# Matching Charge and Grease: Redesigning a Helical Binder Against a DUF3617 Family Protein

Some protein surfaces ask two things of a binder at once. The site considered here has greasy side chains that are best covered by other nonpolar groups, and close beside them acidic side chains that call for a positive partner. A binder helix must serve both with residues only a few positions apart.

The target was a DUF3617 family protein from Burkholderiales. The binder was a 74-residue helical miniprotein. All structures and binding outcomes below were computed, not measured, and whether any of these designs really binds is unknown.

Target sequence: MKITPLAALAMGIVLSSGASSQDSTRTKLAERHPLVGTWRIDIPELKCFEEYEIRPDGTKSSVSGAERNESEFAISPAPGGTGVYKWTDKITKTNGKPDCSGATATRGHVAVSYVRLHSSGKKFFLCRSEDMKSCFAEVQKVK

Starting binder sequence: QSMEELIKEIEELIDEMKGHNEQARKRAQKSLQKLKEAAANPNSPSAGGMSPAEVRRQLRALRTLVLRFLARHQ

This is the structural model for those sequences.
């Protein structure tokens, strides 16, 4: 039986390397991965909310005010080994309408943020930096 | 964190918005200026009757909104 070692090596490399996520716009997740699901951020100061649907195939839908986006994401462990993950998000489609802050998205824009999943699996924190000092959202799982 | 330190942090974050969306930066700066005046004159009519605790809450909300903007649009 001829076995293609390159396919097995590519699978291992994709699972272990954040560098391949920069050349690829997607990280695939297990169906039961804690981040897979529907998530919500309330922004009462703006009378607004955001929702994300994170899928195993490495795609995400997002709602923010009138904004409706699709994106592809890559996730990798942050270098500090602290249980923080680097999330890279590339917008693949936008309806061009304003988000909760009144700004619009650009197709192809790549945003980087940092994620810490709460041990409950029912929320995660979004921050600008891996040290978790510049956090801007507590994201709750929708039931 | 003191009120003064929080204001300084927000000023620096608003500065980071330069070159990305000048309208958003100017709106954030205007909001910050109102809250700075409220912080200097607590319970005054120009503060909209806000207590120091309410001013601090609004400053934290502004900081969160600017951080969110930078994470999404920078």
């Amino acid at each position: 039986m001829k076995i293609t070692p390159l396919a097995a090596l590519a699978m291992g490399i994709v699972l272990s390397s954040g560098a391949s996520s920069q050349d690829s716009t997607r990280t695939k997740l297990a169906e039961r991965h804690p981040l897979v699901g529907t998530w919500r951020i309330d922004i009462p100061e703006l009378k607004c909310f955001e929702e994300y649907e994170i899928r195993p195939d490495g795609t995400k839908s997002s709602v923010s005010g009138a904004e409706r986006n699709e994106s592809e994401f890559a996730i990798s462990p942050a270098p500090g080994g602290t249980g923080v993950y680097k999330w890279t998000d590339k917008i693949t489609k936008t309806n061009g309408k304003p988000d909760c802050s009144g700004a619009t998205a650009t197709r192809g824009h790549v945003a980087v943020s940092y994620v810490r999943l709460h041990s409950s699996g029912k929320k995660f924190f979004l921050c600008r930096s891996e040290d978790m000092k510049s956090c801007f959202a507590e994201v709750q799982k929708v039931k | 964190q003191s009120m003064e330190e929080l204001i300084k942090e927000i000023e620096e974050l608003i500065d980071e918005m330069k070159g990305h969306n000048e309208q958003a930066r100017k709106r954030a700066q205007k909001s910050l200026q109102k809250l700075k005046e409220a912080a200097a004159n607590p319970n005054s009519p120009s503060a909209g009757g806000m207590s120091p605790a309410e001013v601090r809450r609004q400053l934290r909300a502004l900081r969160t909104l600017v951080l969110r903007f930078l994470a999404r649009h920078q």

On the target, Ile43, Leu46 and Phe136 supplied nonpolar surface, Glu50, Glu67 and Asp99 supplied negative charge, and Arg128 supplied positive charge. The binder met them mostly through its third helix. Leu65 and Leu67 covered nonpolar surface, while Arg68 and Arg72 paired with the acids. From the first helix, Glu16 formed a salt bridge with Arg128.

Each round changed the baseline, meaning the best design so far. Mutations were carried forward only when the variant became the new baseline.

## Round 1: Arg68 to Trp

Arg68, in the binder's third helix, lay against the target's Ile43 and Phe136 and formed a salt bridge with Glu50. The mutation exchanged this charged chain for a large aromatic one.

Compared with the baseline, Trp68 was predicted to produce tighter binding, and it was carried forward. The pose shifted, and Trp68 now contacted Ile43, Leu46, Glu50, Cys100, Ser101 and Phe136. The likely reason is that the broad, nonpolar ring covered more of the greasy surface than arginine had, outweighing the lost salt bridge.

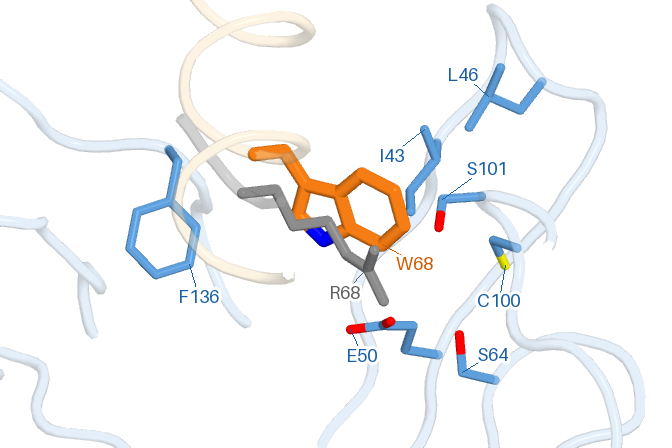
Close-up of Arg68 to Trp, with the old side chain in gray, the new one in orange and target residues including Ile43, Leu46, Glu50 and Phe136 in blue. Dashes in these pictures mark polar contacts in a single prediction; the description keeps to bonds found in a majority of the models.

## Round 2: Leu13 to Lys, Leu70 to Phe, Arg72 to Gly

Leu13, in the first helix, made only slight contact with the target's Arg128, which Leu70 also touched from the third helix. Arg72 formed salt bridges with Glu67 and Asp99.

Once these three mutations were made, the modelled interaction was severely undermined, and the baseline stood. The variant had no reliable predicted placement, so its new contacts cannot be read. Glycine has no side chain with which to answer the two acids, a probable contributor, though the mutations were not tested separately.

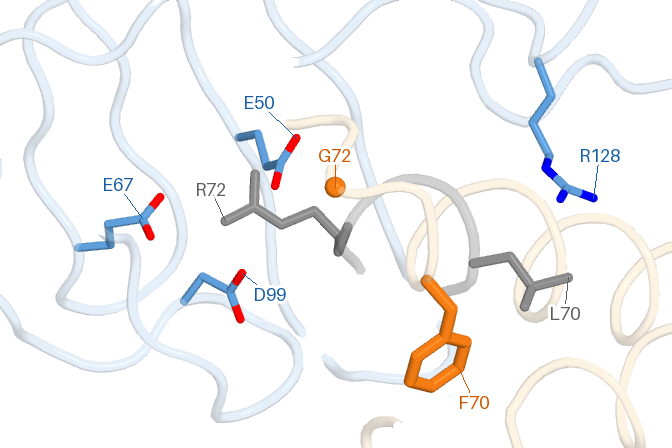
Close-up of Arg72 to Gly and Leu70 to Phe, laid onto the earlier design's pose, with target residues Glu50, Glu67, Asp99 and Arg128.

## Round 3: Ala61 to Leu, Leu65 to Val, Leu67 to Asn

All three positions lie in the third helix. Ala61 grazed the target's Glu45, Leu65 lay against Glu45 and Leu46, and Leu67 covered Arg128, Ser134 and Phe136.

Introducing the trio was predicted to lower binding greatly, and the baseline was kept. Yet Leu61 and Val65 still met their neighbors, and Asn67 kept its contacts while adding a hydrogen bond to Arg128. Contacts from Asn21, Arg63 and Phe69 were lost, but others were gained, so the contacts do not fully explain so large a drop. Placing polar asparagine against Phe136 may have been part of it.

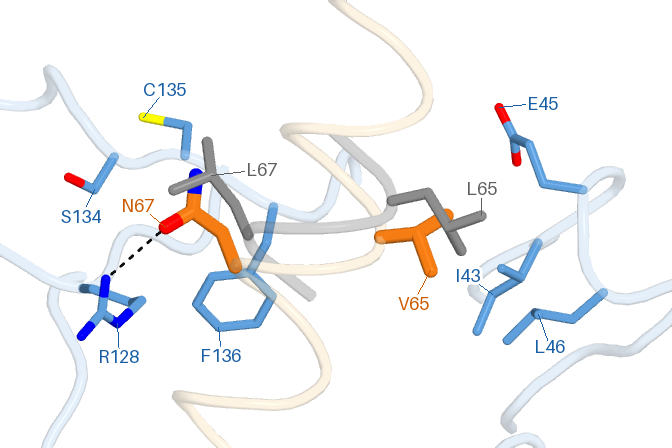
Close-up of Leu67 to Asn and Leu65 to Val, with target residues including Leu46, Arg128, Ser134 and Phe136.

## Round 4: Ala71 to Thr, Arg72 to Phe, Gln74 to Arg

Ala71 touched the target's Phe136, and Arg72 held its salt bridges with Glu67 and Asp99. Gln74, in the loop at the binder's end, bonded through its backbone to His109 and through its side chain to the backbone of Val112.

The predicted binding call for this variant was a large loss, and the baseline was unchanged. Phe72 reached Ala111, Ser113, Leu126 and Phe136, but the salt bridges were gone, and Arg74 sat near the target's Arg128. The charge pattern had become unfavorable at both positions, which probably mattered, though their shares cannot be divided.

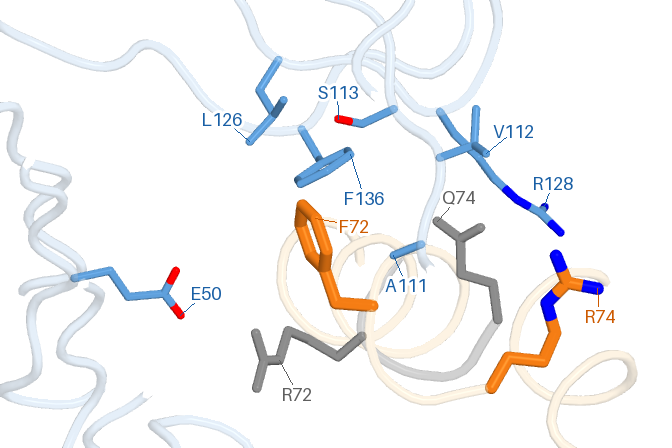
Close-up of Arg72 to Phe and Gln74 to Arg, with target residues including Glu50, Ala111, Arg128 and Phe136.

## Round 5: Gln23 to Arg

Gln23, in the second helix, had no steady contact with the target. The mutation added a positive charge there.

Judged computationally, it was inconsequential, and the baseline kept Gln23. The pose shifted, but Arg23 found no steady partner either. A charge that meets nothing on the target would be expected to add little.

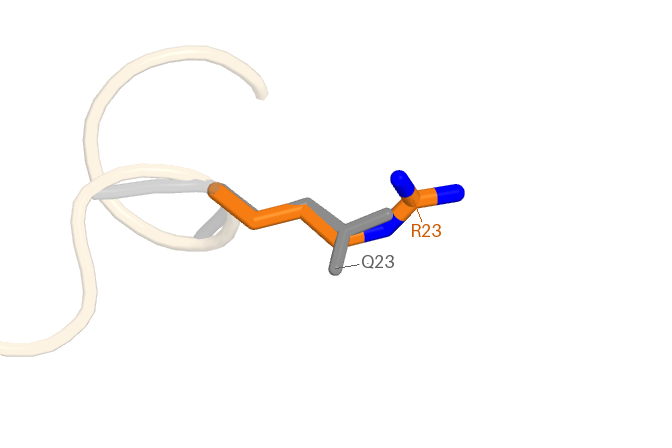
Close-up of Gln23 to Arg, with the old binder laid onto the new pose and no target residue close enough to be drawn.

## Round 6: Asn21 to His, Leu65 to Met, Arg72 to Ile

Asn21, in the loop before the second helix, made a side-chain hydrogen bond to the backbone of the target's Ser101. Leu65 covered Glu45 and Leu46, and Arg72 paired with Glu67 and Asp99.

With these mutations made, predicted binding was likely to be much poorer, and the baseline stood. No dependable placement emerged. Isoleucine cannot pair with acids, so the lost charge at position 72 is a plausible cause, but the other two changes may have contributed.

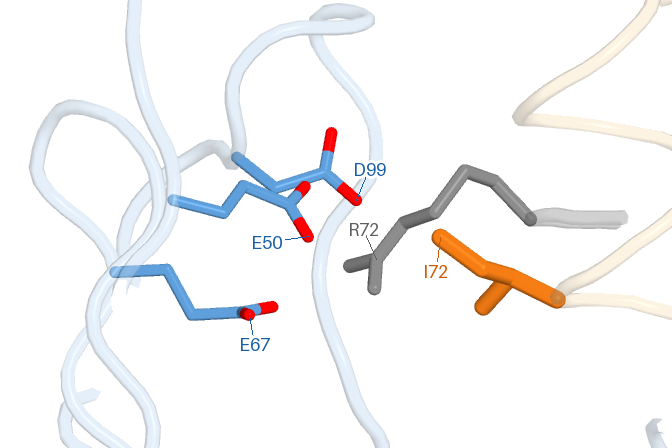
Close-up of Arg72 to Ile, with target residues Glu50, Glu67 and Asp99.

## Round 7: Gln74 to Ile

Gln74 was changed alone this time, putting at risk its hydrogen bonds to His109 and to the backbone of Val112.

Compared with the baseline, Ile74 was predicted to produce equivalent binding, and it was not carried forward. Both bonds disappeared and Ile74 made no steady contact, while Asn21 now bonded to Ser101 itself. The inference is that Gln74's polar contacts had contributed little to predicted binding.

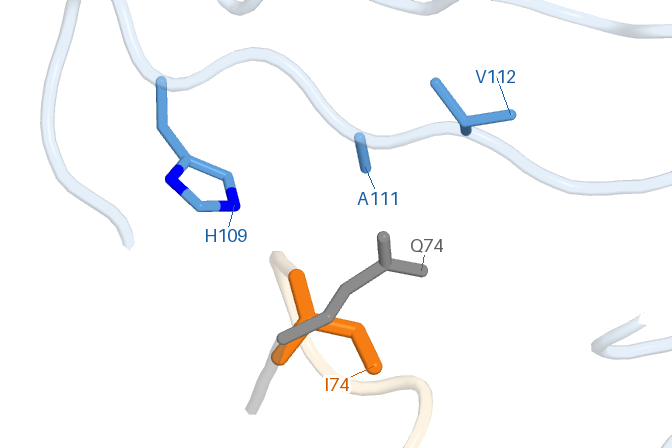
Close-up of Gln74 to Ile, with target residues His109, Ala111 and Val112.

## Round 8: Trp68 to Ala, Phe69 to Trp, Ala71 to Tyr

Trp68 covered the target's Ile43, Leu46 and Phe136, among others. Phe69 lay against Leu46 and Ser101, and Ala71 against Phe136. The mutations removed one large ring and added bulk at two nearby positions.

Once they were made, the modelled interaction was badly undermined, and the baseline remained. The prediction offered no trustworthy pose. Alanine is too small to replace tryptophan's nonpolar cover, a likely factor, but the added bulk could also be to blame.

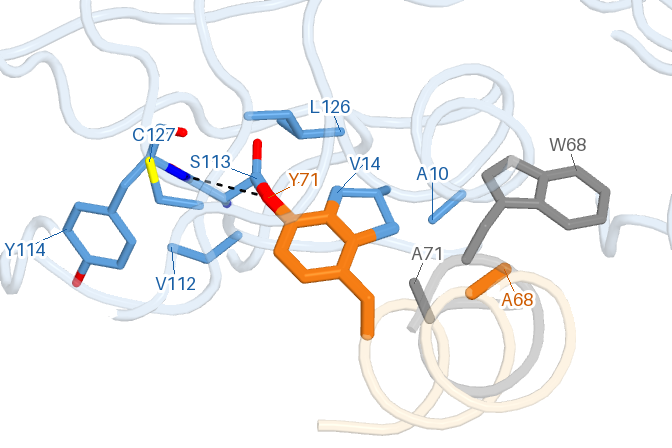
Close-up of Ala71 to Tyr and Trp68 to Ala, with target residues including Val14, Val112, Tyr114 and Leu126.

## Round 9: His20 to Ile, Arg72 to Lys, Gln74 to Ala

His20, in the loop before the second helix, had no steady target contact. Arg72 paired with Glu67 and Asp99, and Gln74 held its bonds to His109 and Val112.

Introducing these mutations was predicted to raise binding, and all three entered the baseline. Lys72 formed salt bridges with Glu50, Glu67 and Asp99 and a hydrogen bond to Ser64, while its backbone bonded to His109. Ile20 touched nothing steadily, and Ala74 made only slight contact. Lysine's positive charge suits this acidic cluster, which may account for the gain, although the three changes were not separated.

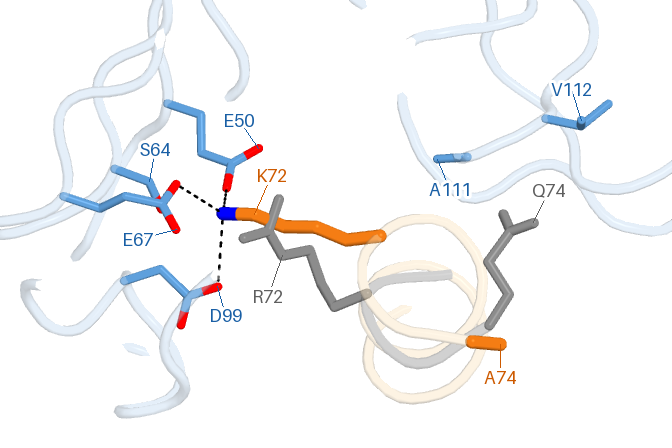
Close-up of Arg72 to Lys and Gln74 to Ala, with target residues including Glu50, Ser64, Glu67 and Asp99.

## Round 10: Gln58 to Lys

Gln58, in the third helix, had no steady contact with the target. The mutation introduced a positive charge.

The predicted binding call was no change, and the baseline kept Gln58. Lys58 also lacked a steady partner, which fits the neutral outcome.

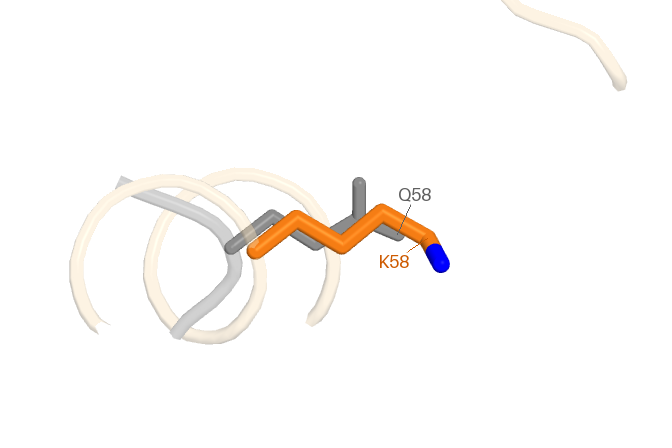
Close-up of Gln58 to Lys, with no target residue close enough to be drawn.

## Round 11: Ala24 to Val, Ala28 to Phe, Ser31 to Ala

These three positions lie along the second helix, and none had a steady contact with the target.

Judged computationally, the set was beneficial, and all three mutations were carried forward. Val24 now touched the target's Ser101, and Phe69 gained contact with Ala103. Phe28 and Ala31 still made no steady contact. Valine's larger side chain probably allowed the new contact at Ser101, but how much each mutation contributed is unknown.

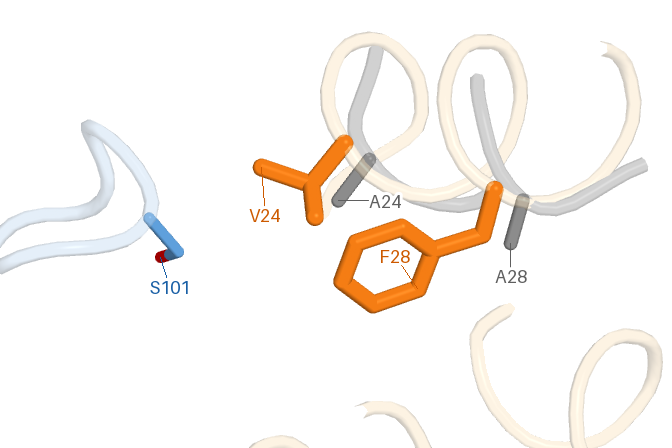
Close-up of Ala24 to Val and Ala28 to Phe, with target residue Ser101.

## Round 12: Thr64 to Val, Leu65 to Met, Lys72 to Leu

Thr64 touched the target's Phe136 and Leu65 touched Leu46. Lys72 held its three salt bridges and its hydrogen bond to Ser64.

With these mutations made, binding was predicted to be far poorer, and the baseline stood. Val64 and Met65 kept their neighbors, but Leu72 retained only the backbone bond to His109. Loss of the positive charge is the likeliest explanation, though not an isolated one.

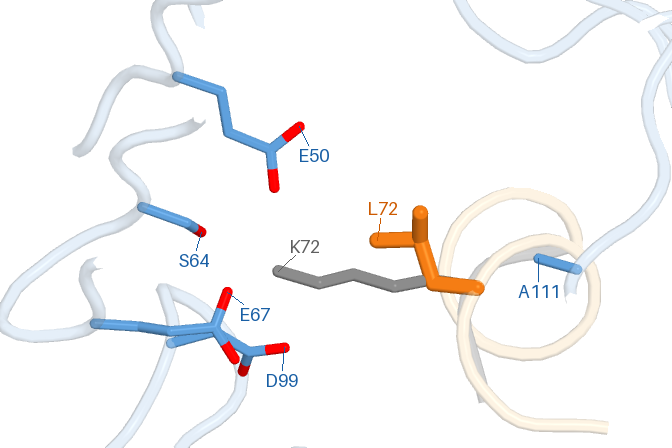
Close-up of Lys72 to Leu, with target residues including Glu50, Ser64, Glu67 and Asp99.

## Round 13: Arg27 to Thr, Leu67 to Met, Ala74 to Ser

Arg27, in the second helix, made a side-chain hydrogen bond to the backbone of Ser101. Leu67 covered Arg128, Ser134 and Phe136, and the backbone of Ala74 bonded to His109.

Compared with the baseline, the trio was predicted to produce equivalent binding, and it was not carried forward. Thr27 lost its contact and Ser74 made only slight ones, but Met67 touched the same three residues as leucine had. Both are sizeable nonpolar side chains, which may be why the exchange was tolerated.

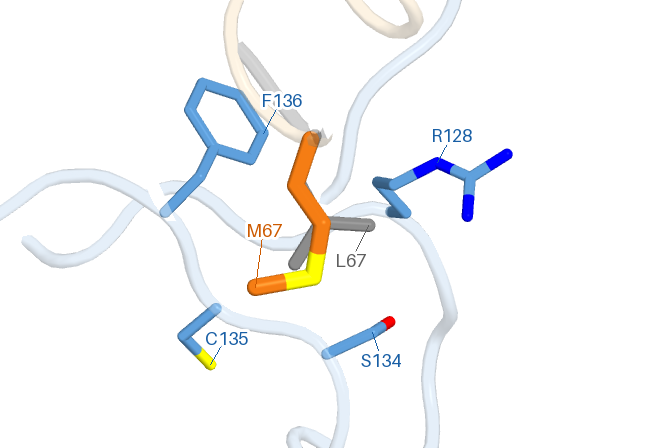
Close-up of Leu67 to Met, with target residues Arg128, Ser134, Cys135 and Phe136.

## Round 14: Val24 to Ser, His73 to Asn, Ala74 to Gln

Val24 touched the target's Ser101. His73, near the end of the third helix, hydrogen-bonded to Asp99 and lay against Ala103, and Ala74 bonded through its backbone to His109.

Once these mutations were made, the modelled interaction was severely undermined, and the baseline was kept. Ser24 lost its contact, Asn73 only grazed His109, and Gln74 bonded to Arg128. The smaller Asn73 may have reached too little of the surface, but the contacts cannot say which change did the most harm.

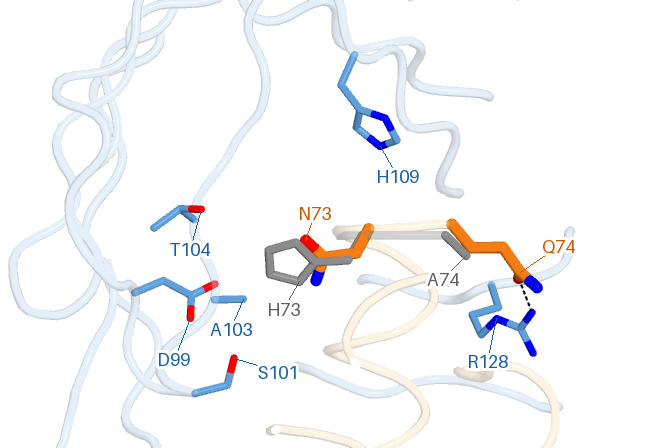
Close-up of His73 to Asn and Ala74 to Gln, with target residues including Asp99, Ala103, His109 and Arg128.

## Round 15: Leu13 to Val, Leu67 to Met, Lys72 to Met

Leu13 made slight contact with the target's Arg128. Leu67 covered Arg128, Ser134 and Phe136, and Lys72 held its salt bridges with Glu50, Glu67 and Asp99.

Introducing this set was predicted to lower binding greatly, and the baseline did not change. No reliable pose was found. Since Met67 had been tolerated in another combination, suspicion falls on Met72, which carries no charge to offer the acids.

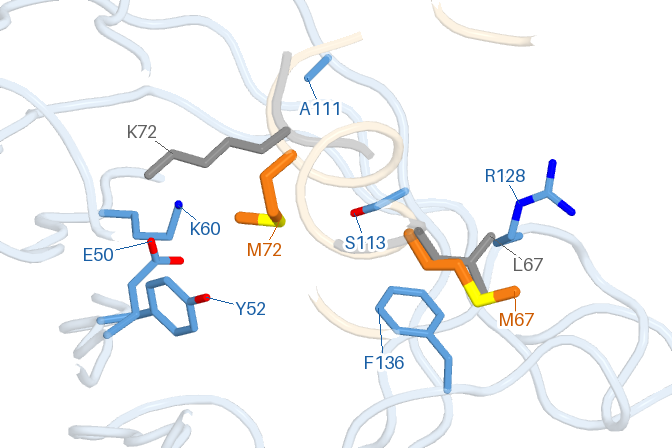
Close-up of Lys72 to Met and Leu67 to Met, with target residues including Glu50, Ala111, Arg128 and Phe136.

## Round 16: Leu65 to Phe

Leu65 lay against the target's Leu46. The mutation, made alone, replaced it with a larger aromatic residue.

The predicted binding call was a plain loss, and the baseline kept Leu65. The pose shifted. Phe65 met Ile43 and Glu45, but Val24 lost Ser101, Ala61 lost Glu45 and Trp68 lost Ile43. The bulkier ring probably disturbed its neighbors' fit.

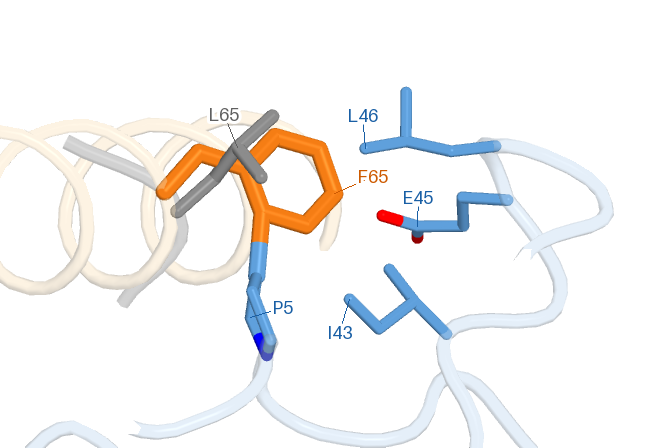
Close-up of Leu65 to Phe, with target residues Pro5, Ile43, Glu45 and Leu46.

## The Final Design

The best design was the baseline set in Round 11. It carried seven mutations, His20 to Ile, Ala24 to Val, Ala28 to Phe, Ser31 to Ala, Arg68 to Trp, Arg72 to Lys and Gln74 to Ala, and its predicted binding was far better than the start's.

Final binder sequence: QSMEELIKEIEELIDEMKGINEQVRKRFQKALQKLKEAAANPNSPSAGGMSPAEVRRQLRALRTLVLWFLAKHA

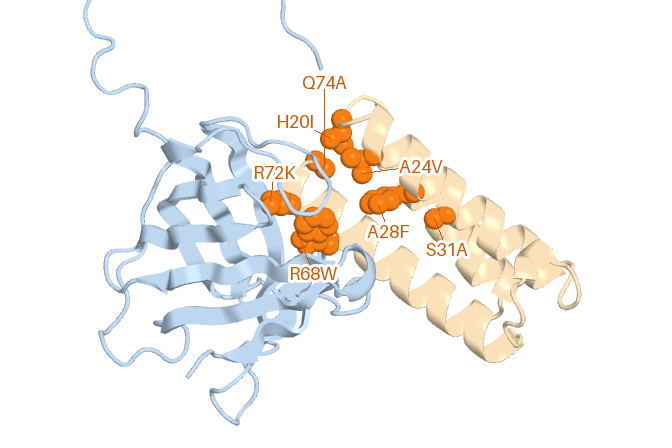
The whole final complex, with the target in pale blue, the binder in pale orange and the side chains that differ from the start as orange spheres.

## What This Target Wants from a Binder

The predictions favored a third helix that combines nonpolar cover with one well-placed positive charge. Position 68 carried much of the nonpolar contact and favored a large aromatic side chain. Trp68 was the clearest single gain, and the variant that cut it back to alanine failed, though in company with other changes.

Position 72 faced the acids Glu50, Glu67 and Asp99 and favored a positive charge. Both arginine and lysine served there, with lysine part of a winning set. Every variant with an uncharged residue at this position fared far worse, always alongside other mutations.

Position 65 favored leucine. Phenylalanine alone was worse, while valine and methionine appeared only in losing combinations. Position 67 favored a sizeable nonpolar side chain facing Phe136. Methionine was tolerated in one set, and asparagine appeared in a losing one.

Elsewhere the evidence was softer. Valine at position 24 belonged to a winning set, and His73 was best left in place. Position 74 tolerated several side chains, but a positive charge near the target's Arg128 is a doubtful choice. Positions 23 and 58 met nothing on the target, and adding charge there brought no predicted benefit.